Biochemist: The target is the NAD(+)-dependent, decarboxylating 6-phosphogluconate dehydrogenase (gndA) of Haloferax volcanii: MQLGVIGLGRMGRIVVDRVLDAGHEVVAFDLSAEAVAAAADAGAEPADSVADLVDRLGDDKRIWLMVPAGDAVDATLDDLDPHLDGDDVVVDGGNSHFEESVRRAEACSAAYLDCGTSGGPAGAELGFSLMVGGPQWAYDELTPVFDAVATGPDGHGHMGDSGSGHYVKMVHNGVEYALMQAYGEGFELLAEGRYDLDLESVAKTWNNGAVIRSWLLELCEEAFREEGSDLGDVDDHVAGGSTGTWTVQEALEQEVPVPLIYQSLAERFGSRADDRFSRRLANRLRYGFGRHEVARKDD

The starting binder is a nanobody, numbered sequentially along its chain: QVQLVETGGGLVQPGGSLRLSCTASGFTFSKYAMNWVRQAPGKGLEWLSGISWSGGSTSYADSVKGRFTISRDNAKNTLYLQMNSLQPDDTAVYFCARTYRYTWDEYGKSKYSFDYWGQGTQVTVSS

Backbone model:
């Protein structure tokens, strides 16, 4: 099948390479000539504009977007839309908020598939997990492409209506935050507990038959192998959190309790502060009513 | 050394037009997407328009769609912005910027960024 790919960053190149390896044809475009040339060296047909990419595709266009979330998606769709009709399909493989994906699906002249993509750069070798929302017929039409991009036939699925793909991906990332926090707390207890443990060996043992085995736990084993059980120079400042924030916001909107996900997000926020006003006040209040001694900074 | 030099700014009456130019040197201009960005007094940076390396694809912020036109001449290493129907709120310093392609990490949003900027040219729209 012939696929247009717009956006040739690290993730977009993985899509191109896997689709080509499966024996499909790719027309590739990016704002960077260097990125287009690299995709062409890999076997894609280069395009020098969105209009040129569209002209190189036949009727019933199939186009995969791997551009940054936000304005870049809207700008790309603005350029595409004059050339699209209801027989065409656009896949948004980026990390958009699901409500933006719903709006785009309603506005787009083509069938719009929101595709939550999990696996990061490891997807080059392993394939991705793909969570796809939108019209069933459009998902079915692109099954050969999803088979190529995904880790295998079970590595992709139609989640439901428009927005459901990015919604499920968002919730997946919320769960990931909670799991990372849980592993972090468990290994911290082991590291600071009563036994002198080799945490690489613990993670390896757990990941070979224990019920908590996971890819995240493989990454824990790798981290202890590379950094040592004390994590040496690794800083405790944890950045990010946008999709975890979206998950908590949606949970509040739907009145669904997600206390572990919420607490994991709060721990990330707390990791960014060295001197917590709330703790200083709490400490001072102990003096005020209990007459406990109050620790003072640098006294 | 990468250099971007904007020219063509100035004072113009409301409803007027200006054409900005950005001359590039120190890199292969035809290999890079280019952008126009502005900063109004006391405000942050506002992306206005982008153009692909070949000039075949353009994009615009809603605030300037229909009034501004981005173009490029790769033979002259020059980026252009034609600005029509200028209004007082278009008063700003206008910059050209080269796209540095950076993509999605495993846990965050992909974002294009701009690695080199011109010094800017002042556009003032006043009666």
């Amino acid at each position: 099948m012939q696929l247009g790919v717009i956006g040739l960053g690290r993730m977009g190149r993985i899509v191109v390479d896997r689709v080509l390896d499966a024996g499909h044809e790719v027309v590739a475009f990016d704002l960077s000539a260097e990125a287009v040339a690299a995709a062409a060296d890999a076997g894609a047909e280069p395009a020098d504009s969105v209009a040129d990419l569209v002209d190189r595709l036949g009727d019933d266009k199939r186009i995969w977007l791997m551009v940054p979330a936000g304005d870049a998606v809207d700008a790309t769709l603005d350029d595409l839309d004059p050339h699209l009709d209801g027989d065409d399909v656009v896949v948004d493989g980026g990390n958009s908020h699901f409500e933006e994906s719903v709006r785009r699906a309603e506005a787009c002249s083509a069938a719009y598939l929101d595709c939550g993509t999990s696996g990061g750069p490891a997807g080059a070798e392993l394939g991705f997990s793909l969570m796809v929302g939108g019209p069933q017929w459009a998902y079915d039409e692109l099954t050969p492409v999803f088979d190529a991009v995904a880790t295998g036939p079970d590595g992709h699925g139609h989640m439901g209506d428009s927005g459901s793909g990015h919604y499920v991906k968002m919730v997946h990332n919320g769960v990931e935050y909670a799991l990372m926090q849980a592993y972090g707390e468990g290994f911290e207890l082991l590291a600071e507990g009563r036994y002198d443990l080799d945490l690489e060996s613990v993670a390896k043992t757990w990941n070979n038959g224990a019920v908590i085995r996971s890819w995240l736990l493989e990454l824990c084993e790798e981290a202890f192998r590379e950094e040592g059980s004390d994590l040496g120079d690794v800083d405790d400042h944890v950045a990010g959190g946008s999709t975890g924030t979206w998950t908590v916001q949606e949970a509040l909107e739907q009145e669904v309790p997600v206390p572990l996900i919420y607490q994991s997000l709060a721990e990330r926020f707390g990791s960014r502060a060295d001197d917590r006003f709330s703790r200083r006040l709490a400490n001072r209040l102990r003096y005020g009513f209990g007459r406990h001694e109050v620790a003072r900074k640098d006294d | 050394q990468v250099q971007l030099v904007e020219t063509g700014g100035g004072l113009v009456q409301p409803g007027g037009s200006l054409r900005l130019s950005c001359t590039a040197s120190g890199f292969t201009f035809s290999k890079y997407a280019m952008n126009w960005v502005r900063q109004a007094p006391g405000k942050g940076l506002e992306w206005l328009s982008g153009i692909s390396w070949s000039g075949g694809s353009t994009s615009y912020a809603d605030s300037v769609k229909g009034r501004f036109t981005i173009s490029r001449d790769n033979a002259k290493n020059t980026l252009y912005l034609q600005m029509n129907s200028l209004q007082p709120d278009d008063t700003a310093v206008y910059f050209c910027a080269r796209t540095y392609r950076y993509t999605w990490d495993e846990y965050g949003k992909s974002k294009y960024s701009f690695d080199y900027w011109g010094q800017g040219t002042q556009v003032t729209v006043s009666s």

Which site are we discussing?

Structural biologist: The target surface around G7 to M11, F29 to A33, M66 to D79 and G93 to N95. Every structure and outcome here is a computed prediction, untested by experiment.

Biochemist: The first round makes K31S in CDR1 and T58N in CDR2. What happens?

Structural biologist: The starting binder has no reliable placement, so neither residue has assignable contacts. The variant ranks just as poorly and remains unplaced. The start stays as the parent sequence, the best so far.

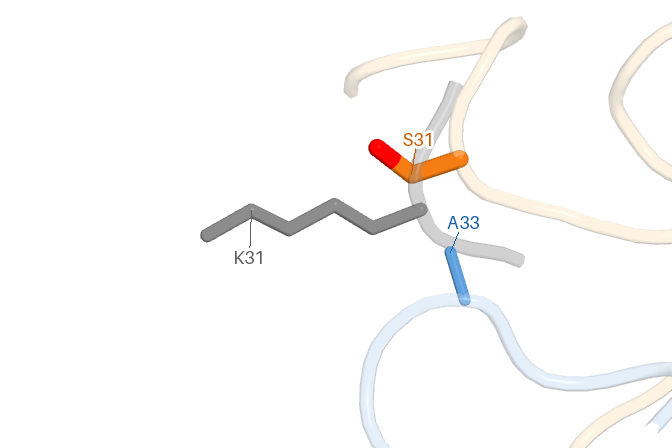
Binder change K31S near target A33, with the old side chain gray, the new one orange and the target blue. In every panel, a dashed line is a polar contact in that particular model; some don't hold up in repeat predictions, and the text doesn't count them.

Biochemist: And K109Y with S110D, in CDR3?

Structural biologist: Again there are no earlier contacts to compare. This pair ranks far higher and becomes the parent sequence. Y109 lies against target G94 and N95 and hydrogen-bonds to the T117 backbone, while binder D110 grazes target G9, R10 and P68. A flat ring plausibly suits that glycine loop, though neither change is tested alone.

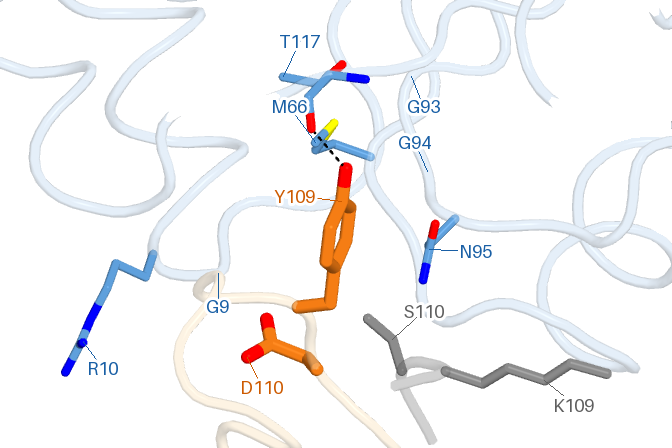
K109Y and S110D near target R10, G94, N95 and T117, with the old binder laid onto the new pose.

Biochemist: What about S59Y in CDR2 with T103E in CDR3?

Structural biologist: S59 rests on target A75, and T103 skims target R10. The result probably ranks lower and is dropped. Y59 adds target L31, but E103 finds no lasting partner. Binder Y102 gains a hydrogen bond to target D30 while binder R101 loses its salt bridge there, possibly a poor trade.

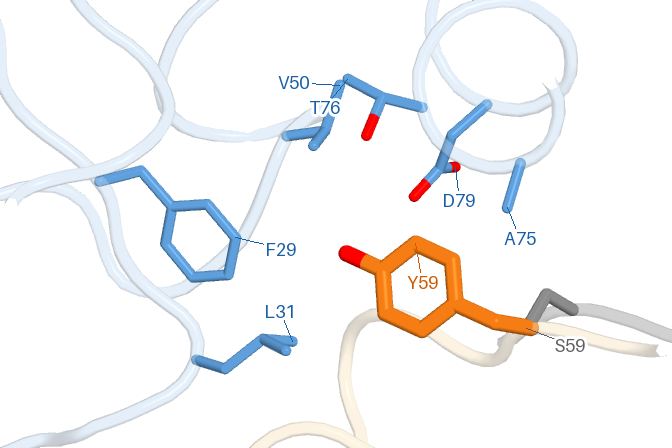
S59Y near target L31, A75 and D79.

Biochemist: How does K111L in CDR3 fare?

Structural biologist: K111 only brushes target P68. With leucine the design ranks far lower, loses its defined placement and is discarded. So faint a contact doesn't explain that.

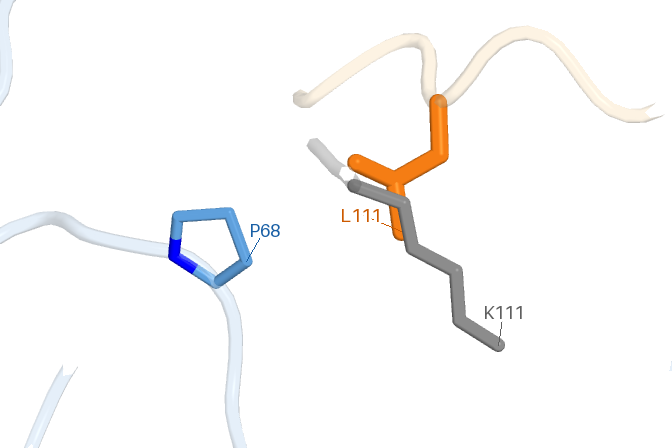
K111L beside target P68.

Biochemist: Suppose T103E comes with S59W?

Structural biologist: S59 again starts on target A75, with T103 grazing target R10. The rank is about level, so the parent sequence stays. W59 covers target L31 and A75 and hydrogen-bonds to the A75 backbone, while E103 has no steady partner. The added contacts bring no clear net benefit.

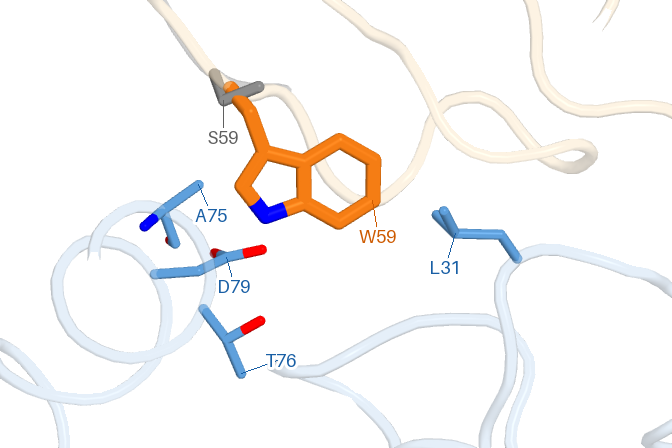
S59W near target L31 and A75.

Biochemist: Next are W104N, D105P and Y107T, all in CDR3.

Structural biologist: W104 and D105 hold no stable contact, while Y107 packs against and hydrogen-bonds to target E176. The trio ranks far higher and is carried forward. N104 stays free, P105 brushes target P121, and T107 grazes target M11, G120 and P121. Binder T103 and D110 now settle against target R10 and P68, respectively. Proline restricts the backbone, so loop shape may matter, but the credit can't be divided.

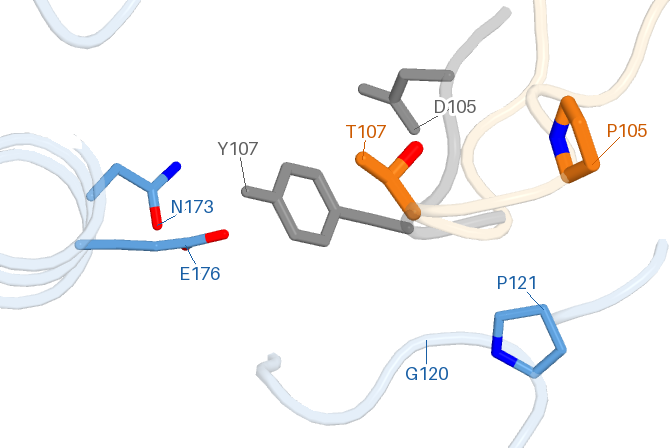
Y107T and D105P near target G120, P121 and E176.

Biochemist: What of S59Y, R101F and T103E together?

Structural biologist: S59 lightly touches target A75, and T103 rests on target R10. R101, in CDR3, lies on target G9, hydrogen-bonds to the L8 backbone and forms a salt bridge with D30. This round ranks far lower and isn't kept. No reliable placement remains, perhaps because target D30 loses its positive partner.

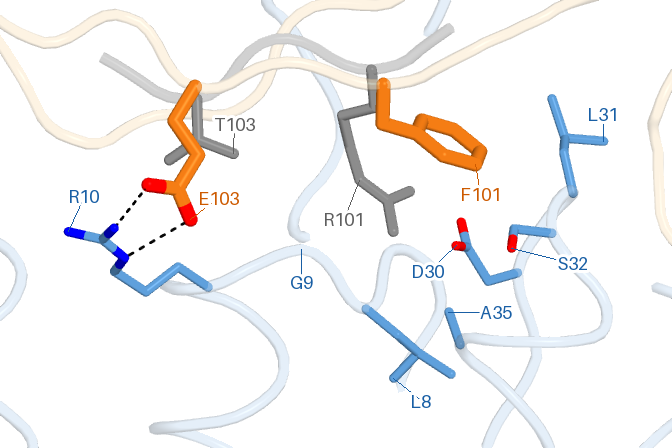
R101F and T103E near target L8, G9, R10 and D30.

Biochemist: And W53Y in CDR2?

Structural biologist: W53 spans target L31, S32, A33 and D48 and hydrogen-bonds to the D30 backbone. Tyrosine ranks lower, so tryptophan stays. Y53 keeps the packing and adds target F29, but loses the hydrogen bond, suggesting that the indole NH is the better-placed donor.

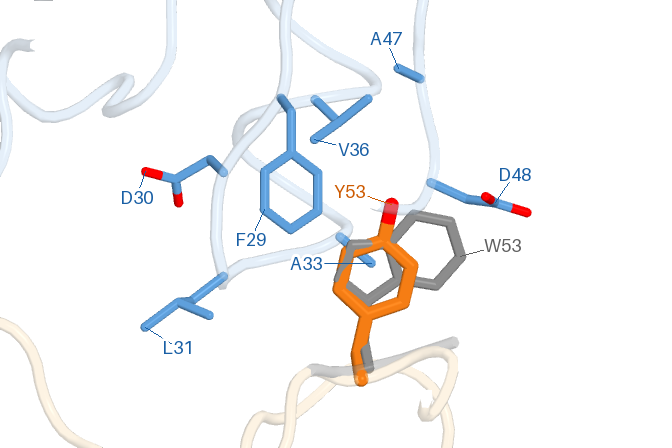
W53Y near target F29, D30, L31 and D48.

Biochemist: What does T103E with D110R do?

Structural biologist: T103 sits against target R10, and D110 against target P68. The pair ranks far lower, with no trustworthy placement, and is set aside. Possibly the new arginine competes with binder R101, which already serves target D30.

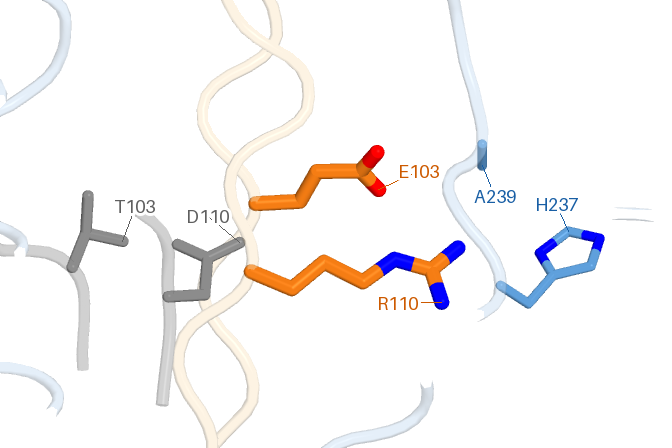
D110R and T103E with target H237 and A239, the old binder laid onto the new pose.

Biochemist: Now G50L in CDR2, plus R101F, T103E and D110R?

Structural biologist: G50 has no steady contact, while R101, T103 and D110 meet target D30, R10 and P68, respectively. Together the changes rank slightly higher, giving a new parent sequence. Binder R110 takes over target G9 and the D30 salt bridge. F101 lies on target L31 and P68, L50 also reaches L31, and E103 hydrogen-bonds to the target R10 backbone. Binder Y109 adds target M66 and moves its hydrogen bond from T117 to G93.

R101F and D110R each appeared in a much lower-ranked design without the other. I infer that this spot favors a single arginine, though G50L may contribute too.

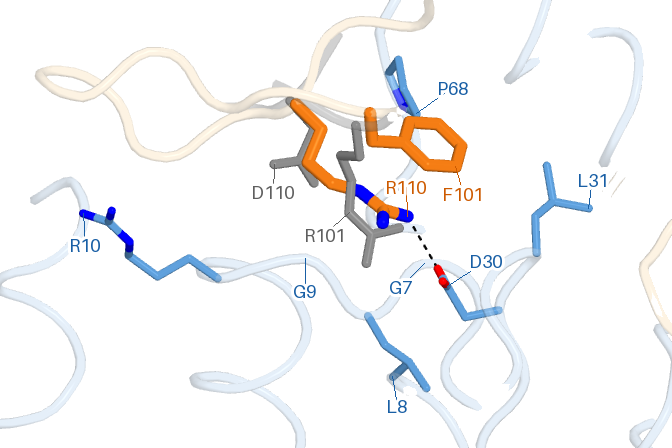
D110R and R101F near target G9, D30, L31 and P68.

Biochemist: What about S59W alone?

Structural biologist: S59 contacts target A75. The rank hardly moves, and serine stays. W59 adds target L31 and D79, hydrogen-bonding to the latter, but binder S57 and K65 lose their links to target D79 and D78. Gains and losses may cancel.

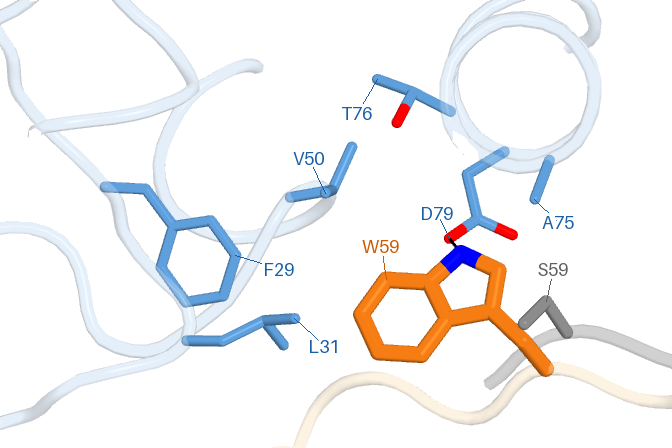
S59W near target L31, A75 and D79.

Biochemist: And P105M?

Structural biologist: P105 skims target R10 and P121. Methionine ranks about the same and isn't adopted. It leans on target R10, and proline itself appears dispensable in this background.

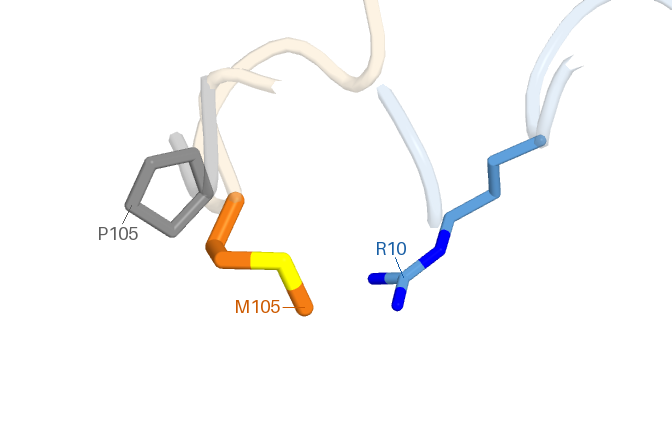
P105M beside target R10.

Biochemist: How about S59W with T99L and K111T in CDR3?

Structural biologist: S59 touches target A75, while T99 and K111 have no persistent contact. This set ranks slightly higher and becomes the parent sequence. W59 and L99 both press on target L31, W59 also packs against and hydrogen-bonds to target A75, and T111 grazes target P68. Binder Y112 gains contact with L31 as binder L50 loses it. Better burial of that target leucine may help, although S59W alone made no clear difference.

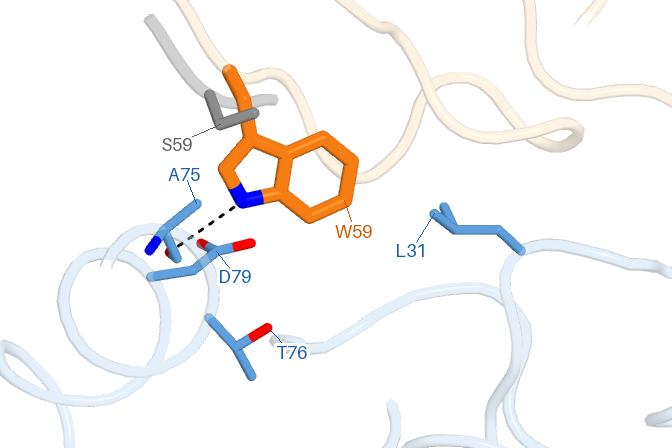
S59W near target L31, A75 and T76.

Biochemist: What happens with A33I in CDR1?

Structural biologist: Binder A33 sits against target L31. Isoleucine ranks far lower and is rejected. The binder no longer docks convincingly, probably because a branched side chain crowds a space that fits a methyl group.

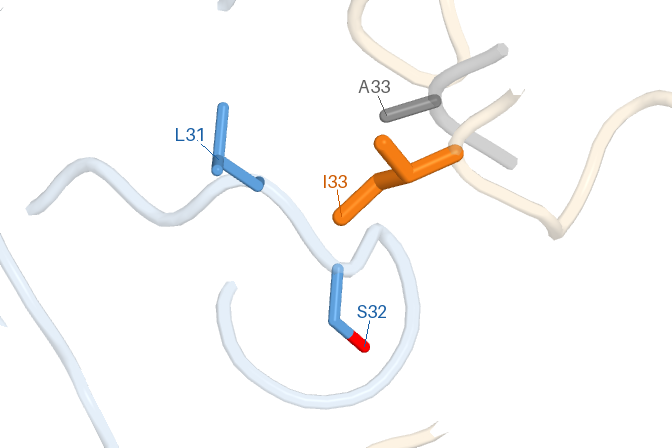
Binder A33I near target L31 and S32.

Biochemist: And A33S with W59Y?

Structural biologist: Both old residues touch target L31, and W59 also holds target A75. The rank is essentially unchanged, so the parent sequence stands. S33 hydrogen-bonds to the target L31 backbone, while Y59 rests on target A75 and D79, hydrogen-bonding to D79. Serine seems small enough to fit.

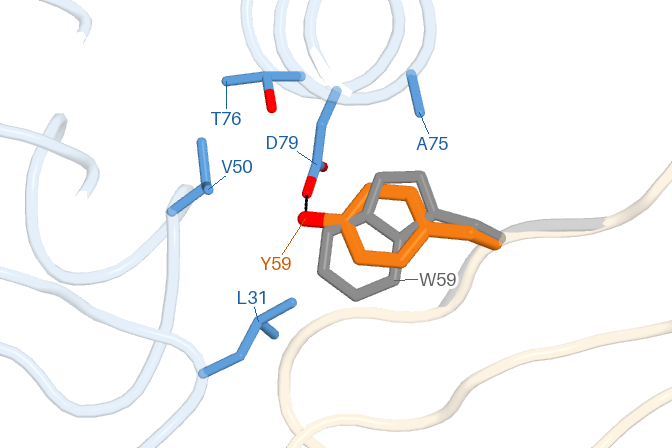
W59Y near target L31, A75 and D79.

Biochemist: What about Y102K and S113T in CDR3?

Structural biologist: Neither old residue steadily touches the target. The variant ranks about level and isn't kept. The replacements make no lasting contact either, which likely explains the indifference.

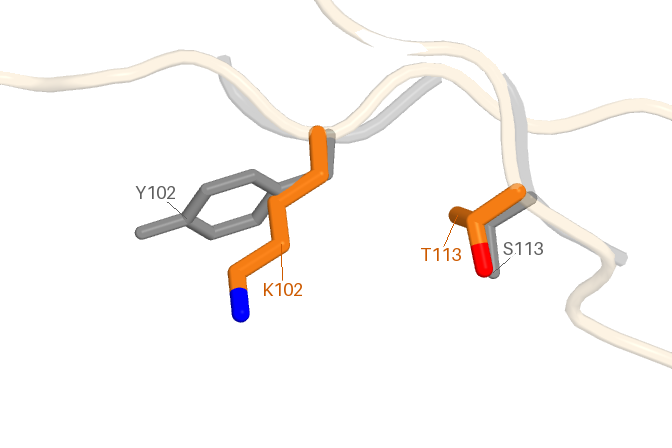
Y102K and S113T, with no target residue close enough to draw.

Biochemist: Which design is best overall?

Structural biologist: The one from the S59W, T99L and K111T round. It ranks far higher than the start and has a confidently predicted interface: QVQLVETGGGLVQPGGSLRLSCTASGFTFSKYAMNWVRQAPGKGLEWLSLISWSGGSTWYADSVKGRFTISRDNAKNTLYLQMNSLQPDDTAVYFCARLYFYENPETGYRTYSFDYWGQGTQVTVSS

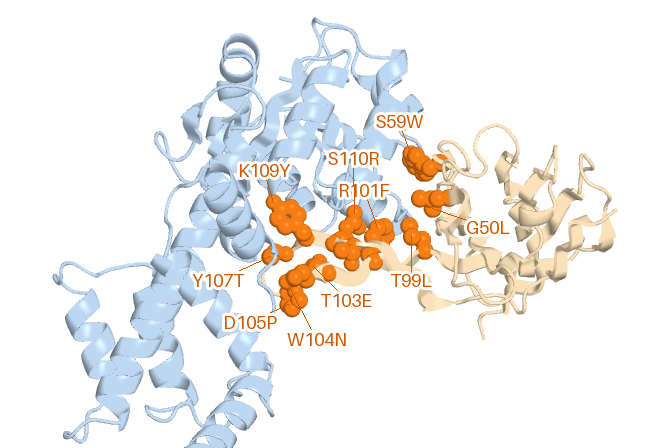
The final complex, with the target pale blue, the binder pale orange and side chains differing from the start as orange spheres.

Biochemist: So what does this target want from a binder?

Structural biologist: The predictions favor surrounding target L31 with nonpolar and aromatic side chains, here binder A33, W53, W59, L99, F101 and Y112. Tryptophan is preferred to tyrosine at 53, where it also bonds to the target D30 backbone, whereas 59 is more permissive.

They also favor one arginine facing target D30, here binder R110, and tyrosine at 109 against target M11, M66 and the G93 to N95 loop. Binder E103 forms a salt bridge with target R10 in the final model, though its own benefit is never isolated.

They argue against isoleucine at binder 33, where small residues fit, against leucine at 111, and tentatively against arginine at both or neither of 101 and 110.